The binder covers a largely helical surface of the HTH CENPB-type domain of human Tigger transposable element-derived protein 2, where aromatic and aliphatic side chains lie among charged ones.

Target sequence: KRKSMKSSTYEELDRVMIEWFNQQKTDGIPVSGTICAKQAKFFFDALGMEGDFNASSGWLTRFKQRHGIPKAA

The binder is a nanobody (VHH), numbered sequentially along its chain rather than by an antibody convention.

Starting design: DVQLVESGGGLVQAGGSLRLSCAASGFTIRNYLTYWGRQAPGKGREWVSGISKGGGGTAYASSVKGRFTISRDNAKNTLYLQMNNLKPEDTALYYCAKLADRSGGGFYWGQGTQVTVSS

This is the structural model for those sequences.
């Protein structure tokens, strides 16, 4: 009945990254795993999110899988 | 409605400084994550800097870290980018941006202000 609180900060990161990714697709700009990781770090920092971004890598991995983004070479 | 108007661009010698302004209307800037981006001729748009709602979170592209500083004046509803030690590779059209409120709406961008850095 009572659900655990999810981090709303990661919901914000997810939303901004989805909008960014969709704009890259619309503009025909390819997104590599490296580009995705750099952009995610940028938004993570801009949102003032707590913790180490590396500790959030599970989110990044799932984001990349959802959107077919290859791993960084 | 939502409007972002950039100013402060111009021609400057390498090593010089400029301060860009972004006057926002149609929303209260302190309630939003806001950004500066830039686009050089023949290149894609680069995300340059961002600042959190509370102002405690800031981000910078590695190419500008230590030289550029993002800030804002909530009373003036204005976002700033202080650019020091400018280099020719900083030449670009600079935009401010805000995420749209609705899903699928993308980002609002201003028309941009041109920065040209001569060697």
């Amino acid at each position: 009945k009572r659900k655990s609180m999810k981090s709303s900060t990661y919901e914000e990161l997810d939303r901004v990254m989805i909008e960014w990714f969709n704009q890259q697709k619309t503009d025909g700009i390819p997104v590599s795993g490296t580009i995705c990781a750099k952009q995610a770090k940028f938004f993570f920092d801009a949102l003032g999110m707590e913790g180490d971004f590396n500790a959030s890598s599970g989110w990044l991995t799932r984001f990349k899988q959802r959107h077919g983004i290859p791993k960084a070479a | 409605d939502v409007q972002l108007v950039e100013s402060g661009g111009g021609l400057v010698q390498a090593g010089g400084s400029l301060r860009l302004s972004c006057a926002a209307s149609g929303f209260t800037i302190r309630n939003y994550l806001t950004y500066w981006g830039r686009q050089a001729p023949g290149k894609g748009r680069e995300w340059v800097s961002g600042i959190s709602k509370g102002g405690g979170g800031t981000a910078y592209a590695s190419s500008v870290k230590g030289r550029f500083t993002i800030s804002r004046d909530n009373a003036k509803n204005t976002l700033y980018l202080q650019m020091n030690n400018l280099k020719p590779e900083d030449t670009a059209l600079y935009y401010c941006a805000k995420l749209a409120d609705r899903s699928g709406g993308g980002f609002y961008w201003g028309q941009g202000t041109q920065v040209t850095v001569s060697s």

All structures, and the direction of every change in binding, are computed predictions that no measurement has confirmed. Each step makes one mutation in the current lead, the best design so far.

## Step 1: Ala100

Problem: Is the binder weaker or stronger with alanine 100 to proline?

Solution: Much weaker, by prediction, so the starting design remains the current lead. Ala100, in CDR3, makes a backbone hydrogen bond to target Arg15. Proline lacks an amide hydrogen and restricts the backbone, which may disrupt this loop. The variant cannot be placed reliably on the target, so its contacts are unknown.

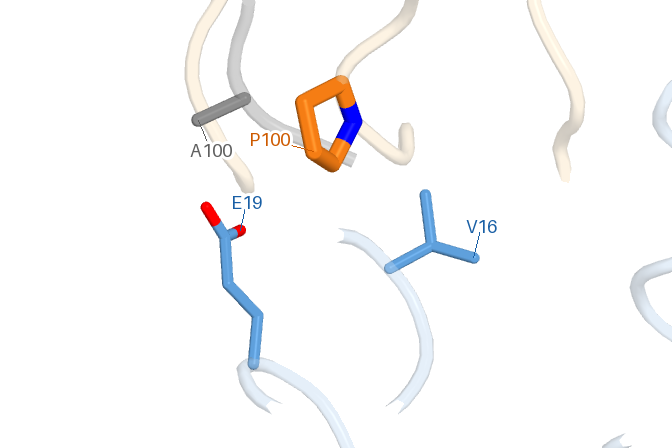
Alanine 100 to proline near target Val16 and Glu19, with the old binder overlaid on the new pose, the old side chain gray, the new one orange and target residues blue. Each close-up shows one of several predicted models, with close polar atoms joined by dashes; the discussion ignores those that don't recur across predictions.

## Step 2: Ala100

Problem: Alanine 100 to serine would impair recognition of the target. True?

Solution: Not true; predicted recognition improves slightly, and this variant becomes the current lead. The backbone hydrogen bond to target Arg15 gives way to a glancing contact, so the contacts do not explain the gain. A small polar residue may simply suit these charged surroundings.

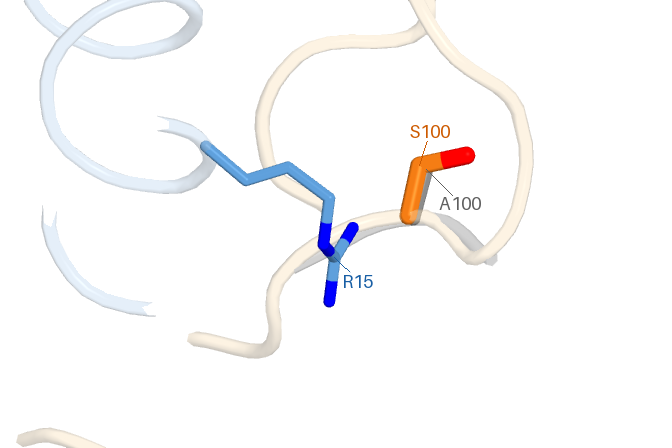
Alanine 100 to serine, beside target Arg15.

## Step 3: Ser103

Problem: Is binding tighter or looser after serine 103 to proline?

Solution: Neither, really, in the prediction, and the current lead stays. Both residues only graze target Glu19 from CDR3. A salt bridge appears between binder Arg45 and target Asp27, without evident benefit.

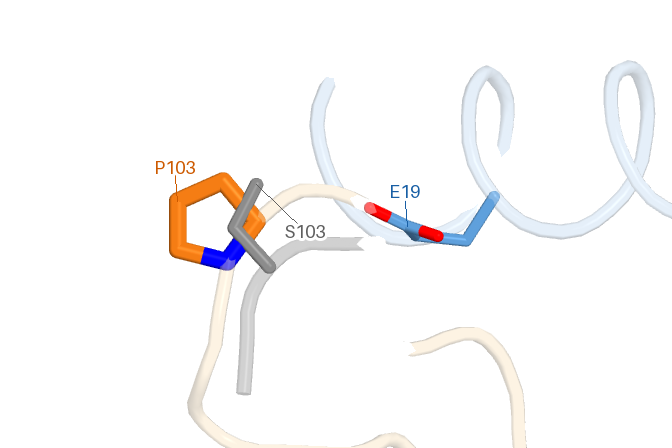
Serine 103 to proline, beside target Glu19.

## Step 4: Gly105

Problem: What is the likely effect of glycine 105 to aspartate?

Solution: A loss in binding is predicted, so glycine stays. Either residue at this CDR3 position only brushes target Glu19. Elsewhere, binder Thr58 gains a backbone hydrogen bond with target Asp45, while binder Trp47 loses its packing against target Gln39. Placing an acid near Glu19, or giving up glycine's flexibility, may be costly in this version of the binder.

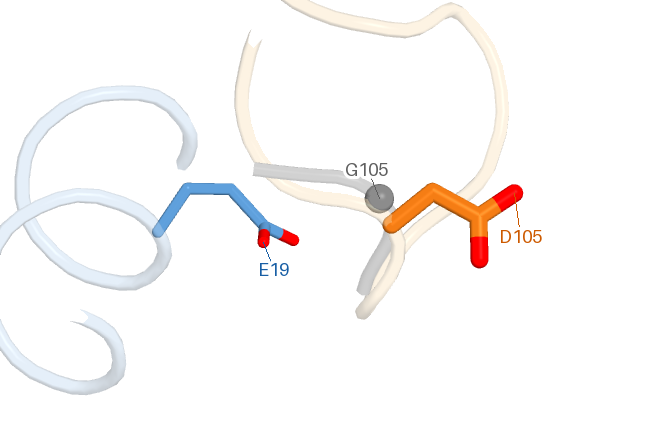
Glycine 105 to aspartate, beside target Glu19.

## Step 5: Lys53

Problem: Could lysine 53 to asparagine boost the binder's affinity for the target?

Solution: No, it is expected to reduce binding, and lysine is kept. Lys53, in CDR2, forms a salt bridge with target Glu12. The shorter, uncharged asparagine finds no lasting partner, so the missing charge pair is the probable cause.

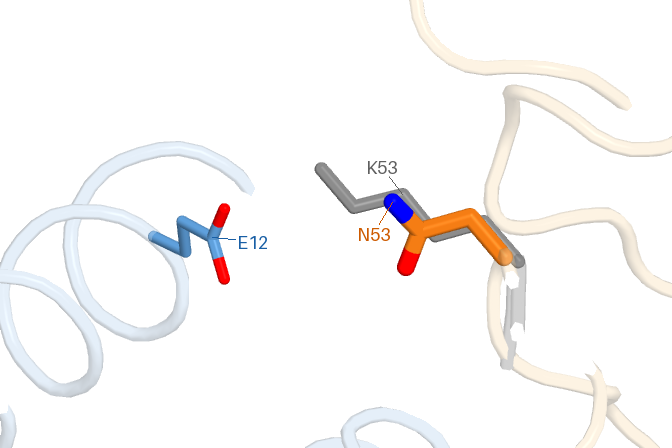
Lysine 53 to asparagine, with target Glu12.

## Step 6: Ile51

Problem: What is the effect of isoleucine 51 to tyrosine on binding?

Solution: Neutral, as computed, leaving the current lead unchanged. This CDR2 position hardly reaches target Ala46 with either side chain. Binder Trp109 gains contact with target Gln23 while binder Ser52 loses its packing against target Leu47, changes that may offset each other.

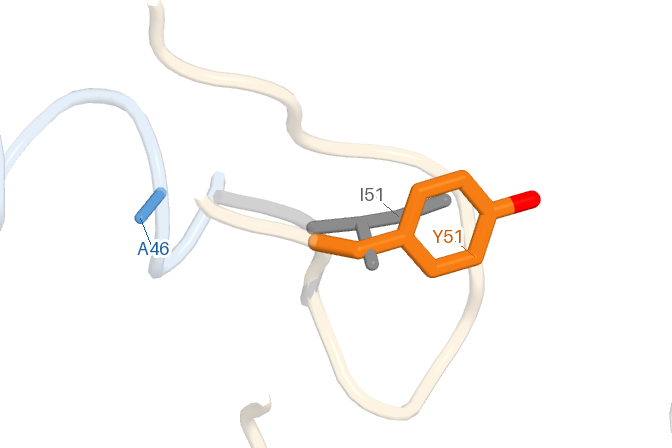
Isoleucine 51 to tyrosine, near target Ala46.

## Step 7: Leu33

Problem: Is the binder weaker or stronger with leucine 33 to threonine?

Solution: Stronger, by prediction, and Thr33 joins Ser100 in the current lead. From CDR1, threonine rests against target Ala46 and Leu47 just as leucine does, and binder Tyr35 now reaches Ala46 too. The smaller side chain may let its aromatic neighbor settle closer to this nonpolar patch.

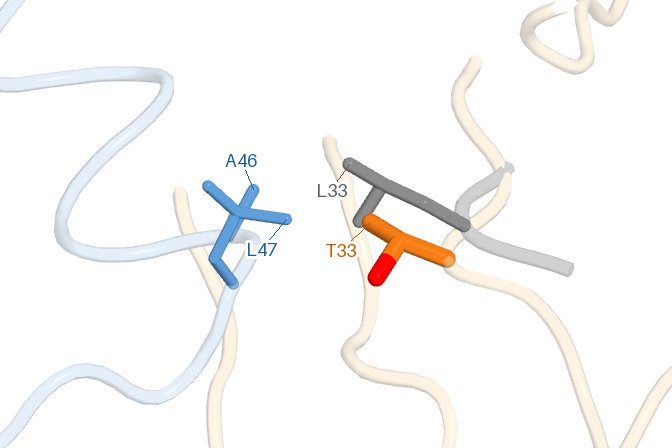
Leucine 33 to threonine, with target Ala46 and Leu47.

## Step 8: Ser103

Problem: With binder Thr33 in place, serine 103 to proline would impair recognition. True?

Solution: Not true; modelled recognition stays steady, and serine is retained. Contact with target Glu19 is marginal before and after, which suggests that this side chain contributes little.

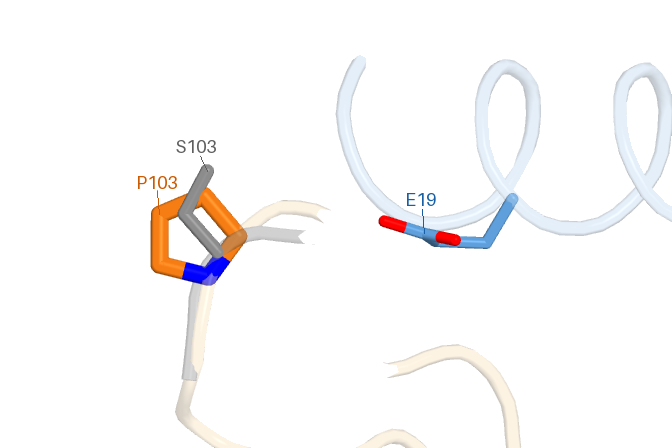
Serine 103 to proline, near target Glu19.

## Step 9: Gly105

Problem: Is binding tighter or looser after glycine 105 to aspartate, now that the binder carries Thr33?

Solution: Neither, really, as modelled, so the current lead stands. Glycine skims target Glu19, whereas aspartate holds no steady contact. Glu19 also loses packing from binder Leu99 and backbone hydrogen bonds from binder Gly104 and Gly106, while the backbone of binder Arg102 gains one to target Arg15. These contacts do not explain why aspartate is tolerated here but not in step 4.

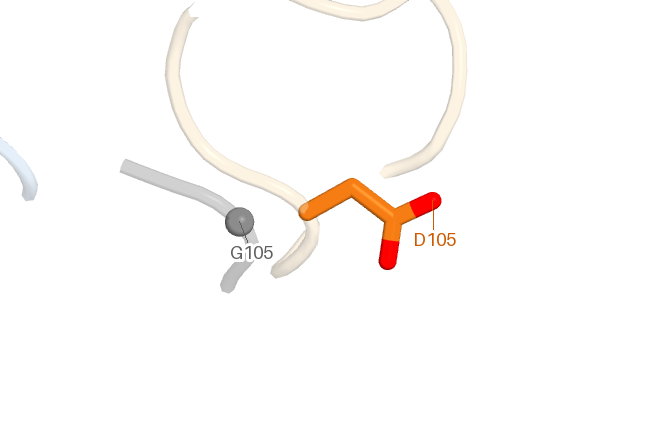
Glycine 105 to aspartate, with no target residue close enough to draw.

## Step 10: Ser52

Problem: What is the likely effect of serine 52 to valine?

Solution: A predicted loss in binding, so serine stays. Ser52, in CDR2, makes a backbone-to-backbone hydrogen bond with target Ala46 and lies against target Leu47. Valine keeps Leu47 and adds target Gly48 but loses the bond, perhaps because its branched side chain displaces the backbone. The shifts at binder Leu99, Arg102, Gly104 and Gly106 from step 9 recur. They carry no clear penalty there, which points to the bond with Ala46 as the likelier cause.

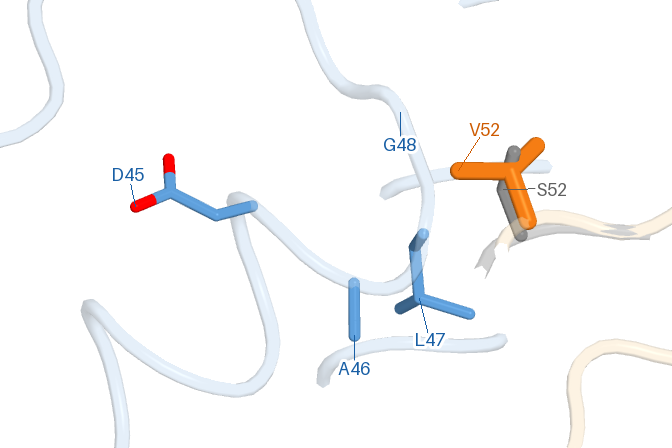
Serine 52 to valine, with target Asp45, Ala46, Leu47 and Gly48.

## Step 11: Leu99

Problem: Could leucine 99 to isoleucine boost affinity for the target?

Solution: Yes, it is expected to boost binding, and Ile99 enters the current lead. Both isomers sit against target Arg15, Val16 and Glu19, and binder Asp101 gains a backbone hydrogen bond to Arg15. Isoleucine branches closer to the backbone, which may steady CDR3 in a shape that favors this bond.

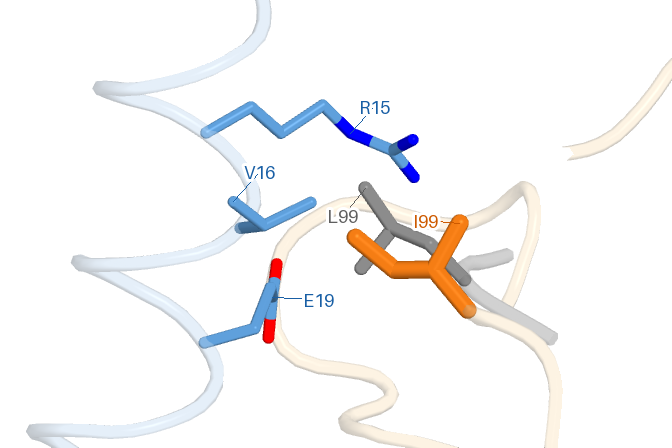
Leucine 99 to isoleucine, with target Arg15, Val16 and Glu19.

## Step 12: Ser103

Problem: What is the effect of serine 103 to proline alongside binder Ile99?

Solution: Neutral, by prediction, and the mutation is left out. Both residues lightly touch target Arg15 and Glu19. Binder Thr33 loses packing with target Leu47, binder Phe107 loses it with target Val16, and binder Asp101 loses its bond to Arg15. Why these losses cost so little is unclear.

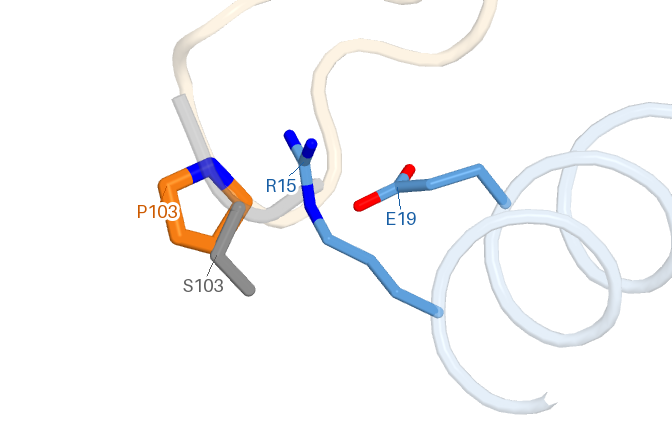
Serine 103 to proline, near target Arg15 and Glu19.

## Step 13: Thr33

Problem: Is the binder weaker or stronger with threonine 33 to tryptophan?

Solution: Much weaker, as computed, so threonine stays. Tryptophan keeps target Ala46 and Leu47 and adds Val16 and Phe43. Binder Arg45 and Trp109 reach target Gln23, and Arg45 forms a salt bridge with target Asp27. However, binder Tyr35 loses target Ala46, and binder Trp47 loses target Trp20 and Gln39. The bulky ring probably pushes these aromatics out of position, consistent with the preference for a smaller residue in step 7.

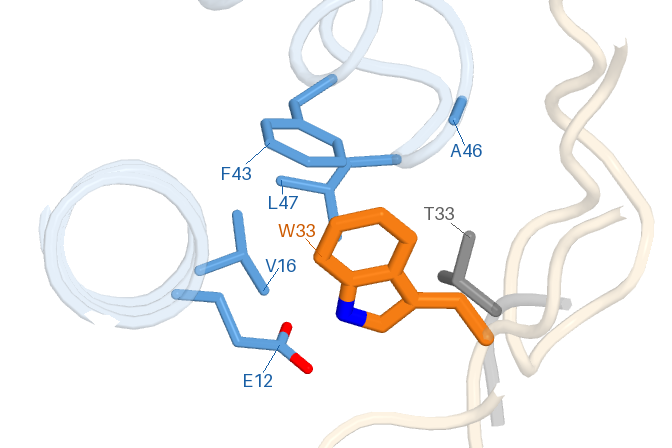
Threonine 33 to tryptophan, with target Glu12, Val16, Phe43, Ala46 and Leu47.

## Step 14: Ile51

Problem: In the current lead, isoleucine 51 to tyrosine would impair recognition. True?

Solution: Not true; predicted recognition holds steady, and isoleucine remains. Either residue makes only faint contact with target Ala46. Binder Phe107 loses its packing against target Val16, at no apparent cost.

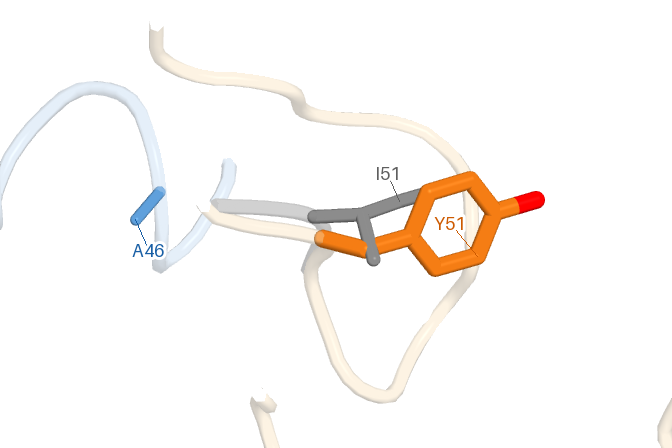
Isoleucine 51 to tyrosine, beside target Ala46.

## What the target wants

The best design overall carries leucine 33 to threonine, leucine 99 to isoleucine and alanine 100 to serine. It is predicted to bind far better than the starting design, with moderate confidence in the modelled interface.

Final design: DVQLVESGGGLVQAGGSLRLSCAASGFTIRNYTTYWGRQAPGKGREWVSGISKGGGGTAYASSVKGRFTISRDNAKNTLYLQMNNLKPEDTALYYCAKISDRSGGGFYWGQGTQVTVSS

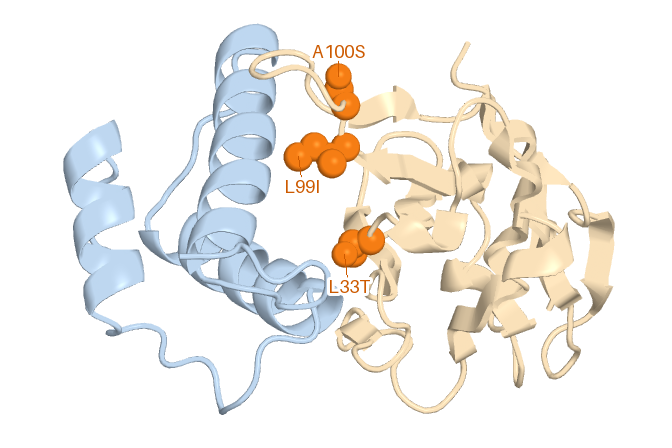
The final complex, with the target pale blue, the binder pale orange and side chains that differ from the start as orange spheres.

The predictions favor a binder that covers the target's nonpolar surface with aromatics. Binder Tyr35, framework Trp47 and Phe107 together contact target Val16, Trp20, Phe42 and Phe43, with binder Ala59 against target Phe42, Asp45 and Ala46. Beside them, the preferred binder residues are a compact threonine at 33, a serine at 52 that preserves the backbone bond to target Ala46, and a positive lysine at 53 for target Glu12. In CDR3, the predictions favor isoleucine at 99 and, slightly, serine at 100, in a loop whose backbone bonds to target Arg15 and Glu19.

They argue most strongly against proline at binder position 100 and tryptophan at 33, and also against valine at 52 and asparagine at 53. Aspartate at 105 is neutral at best, while tyrosine at 51 and proline at 103 are tolerated but offer no predicted gain.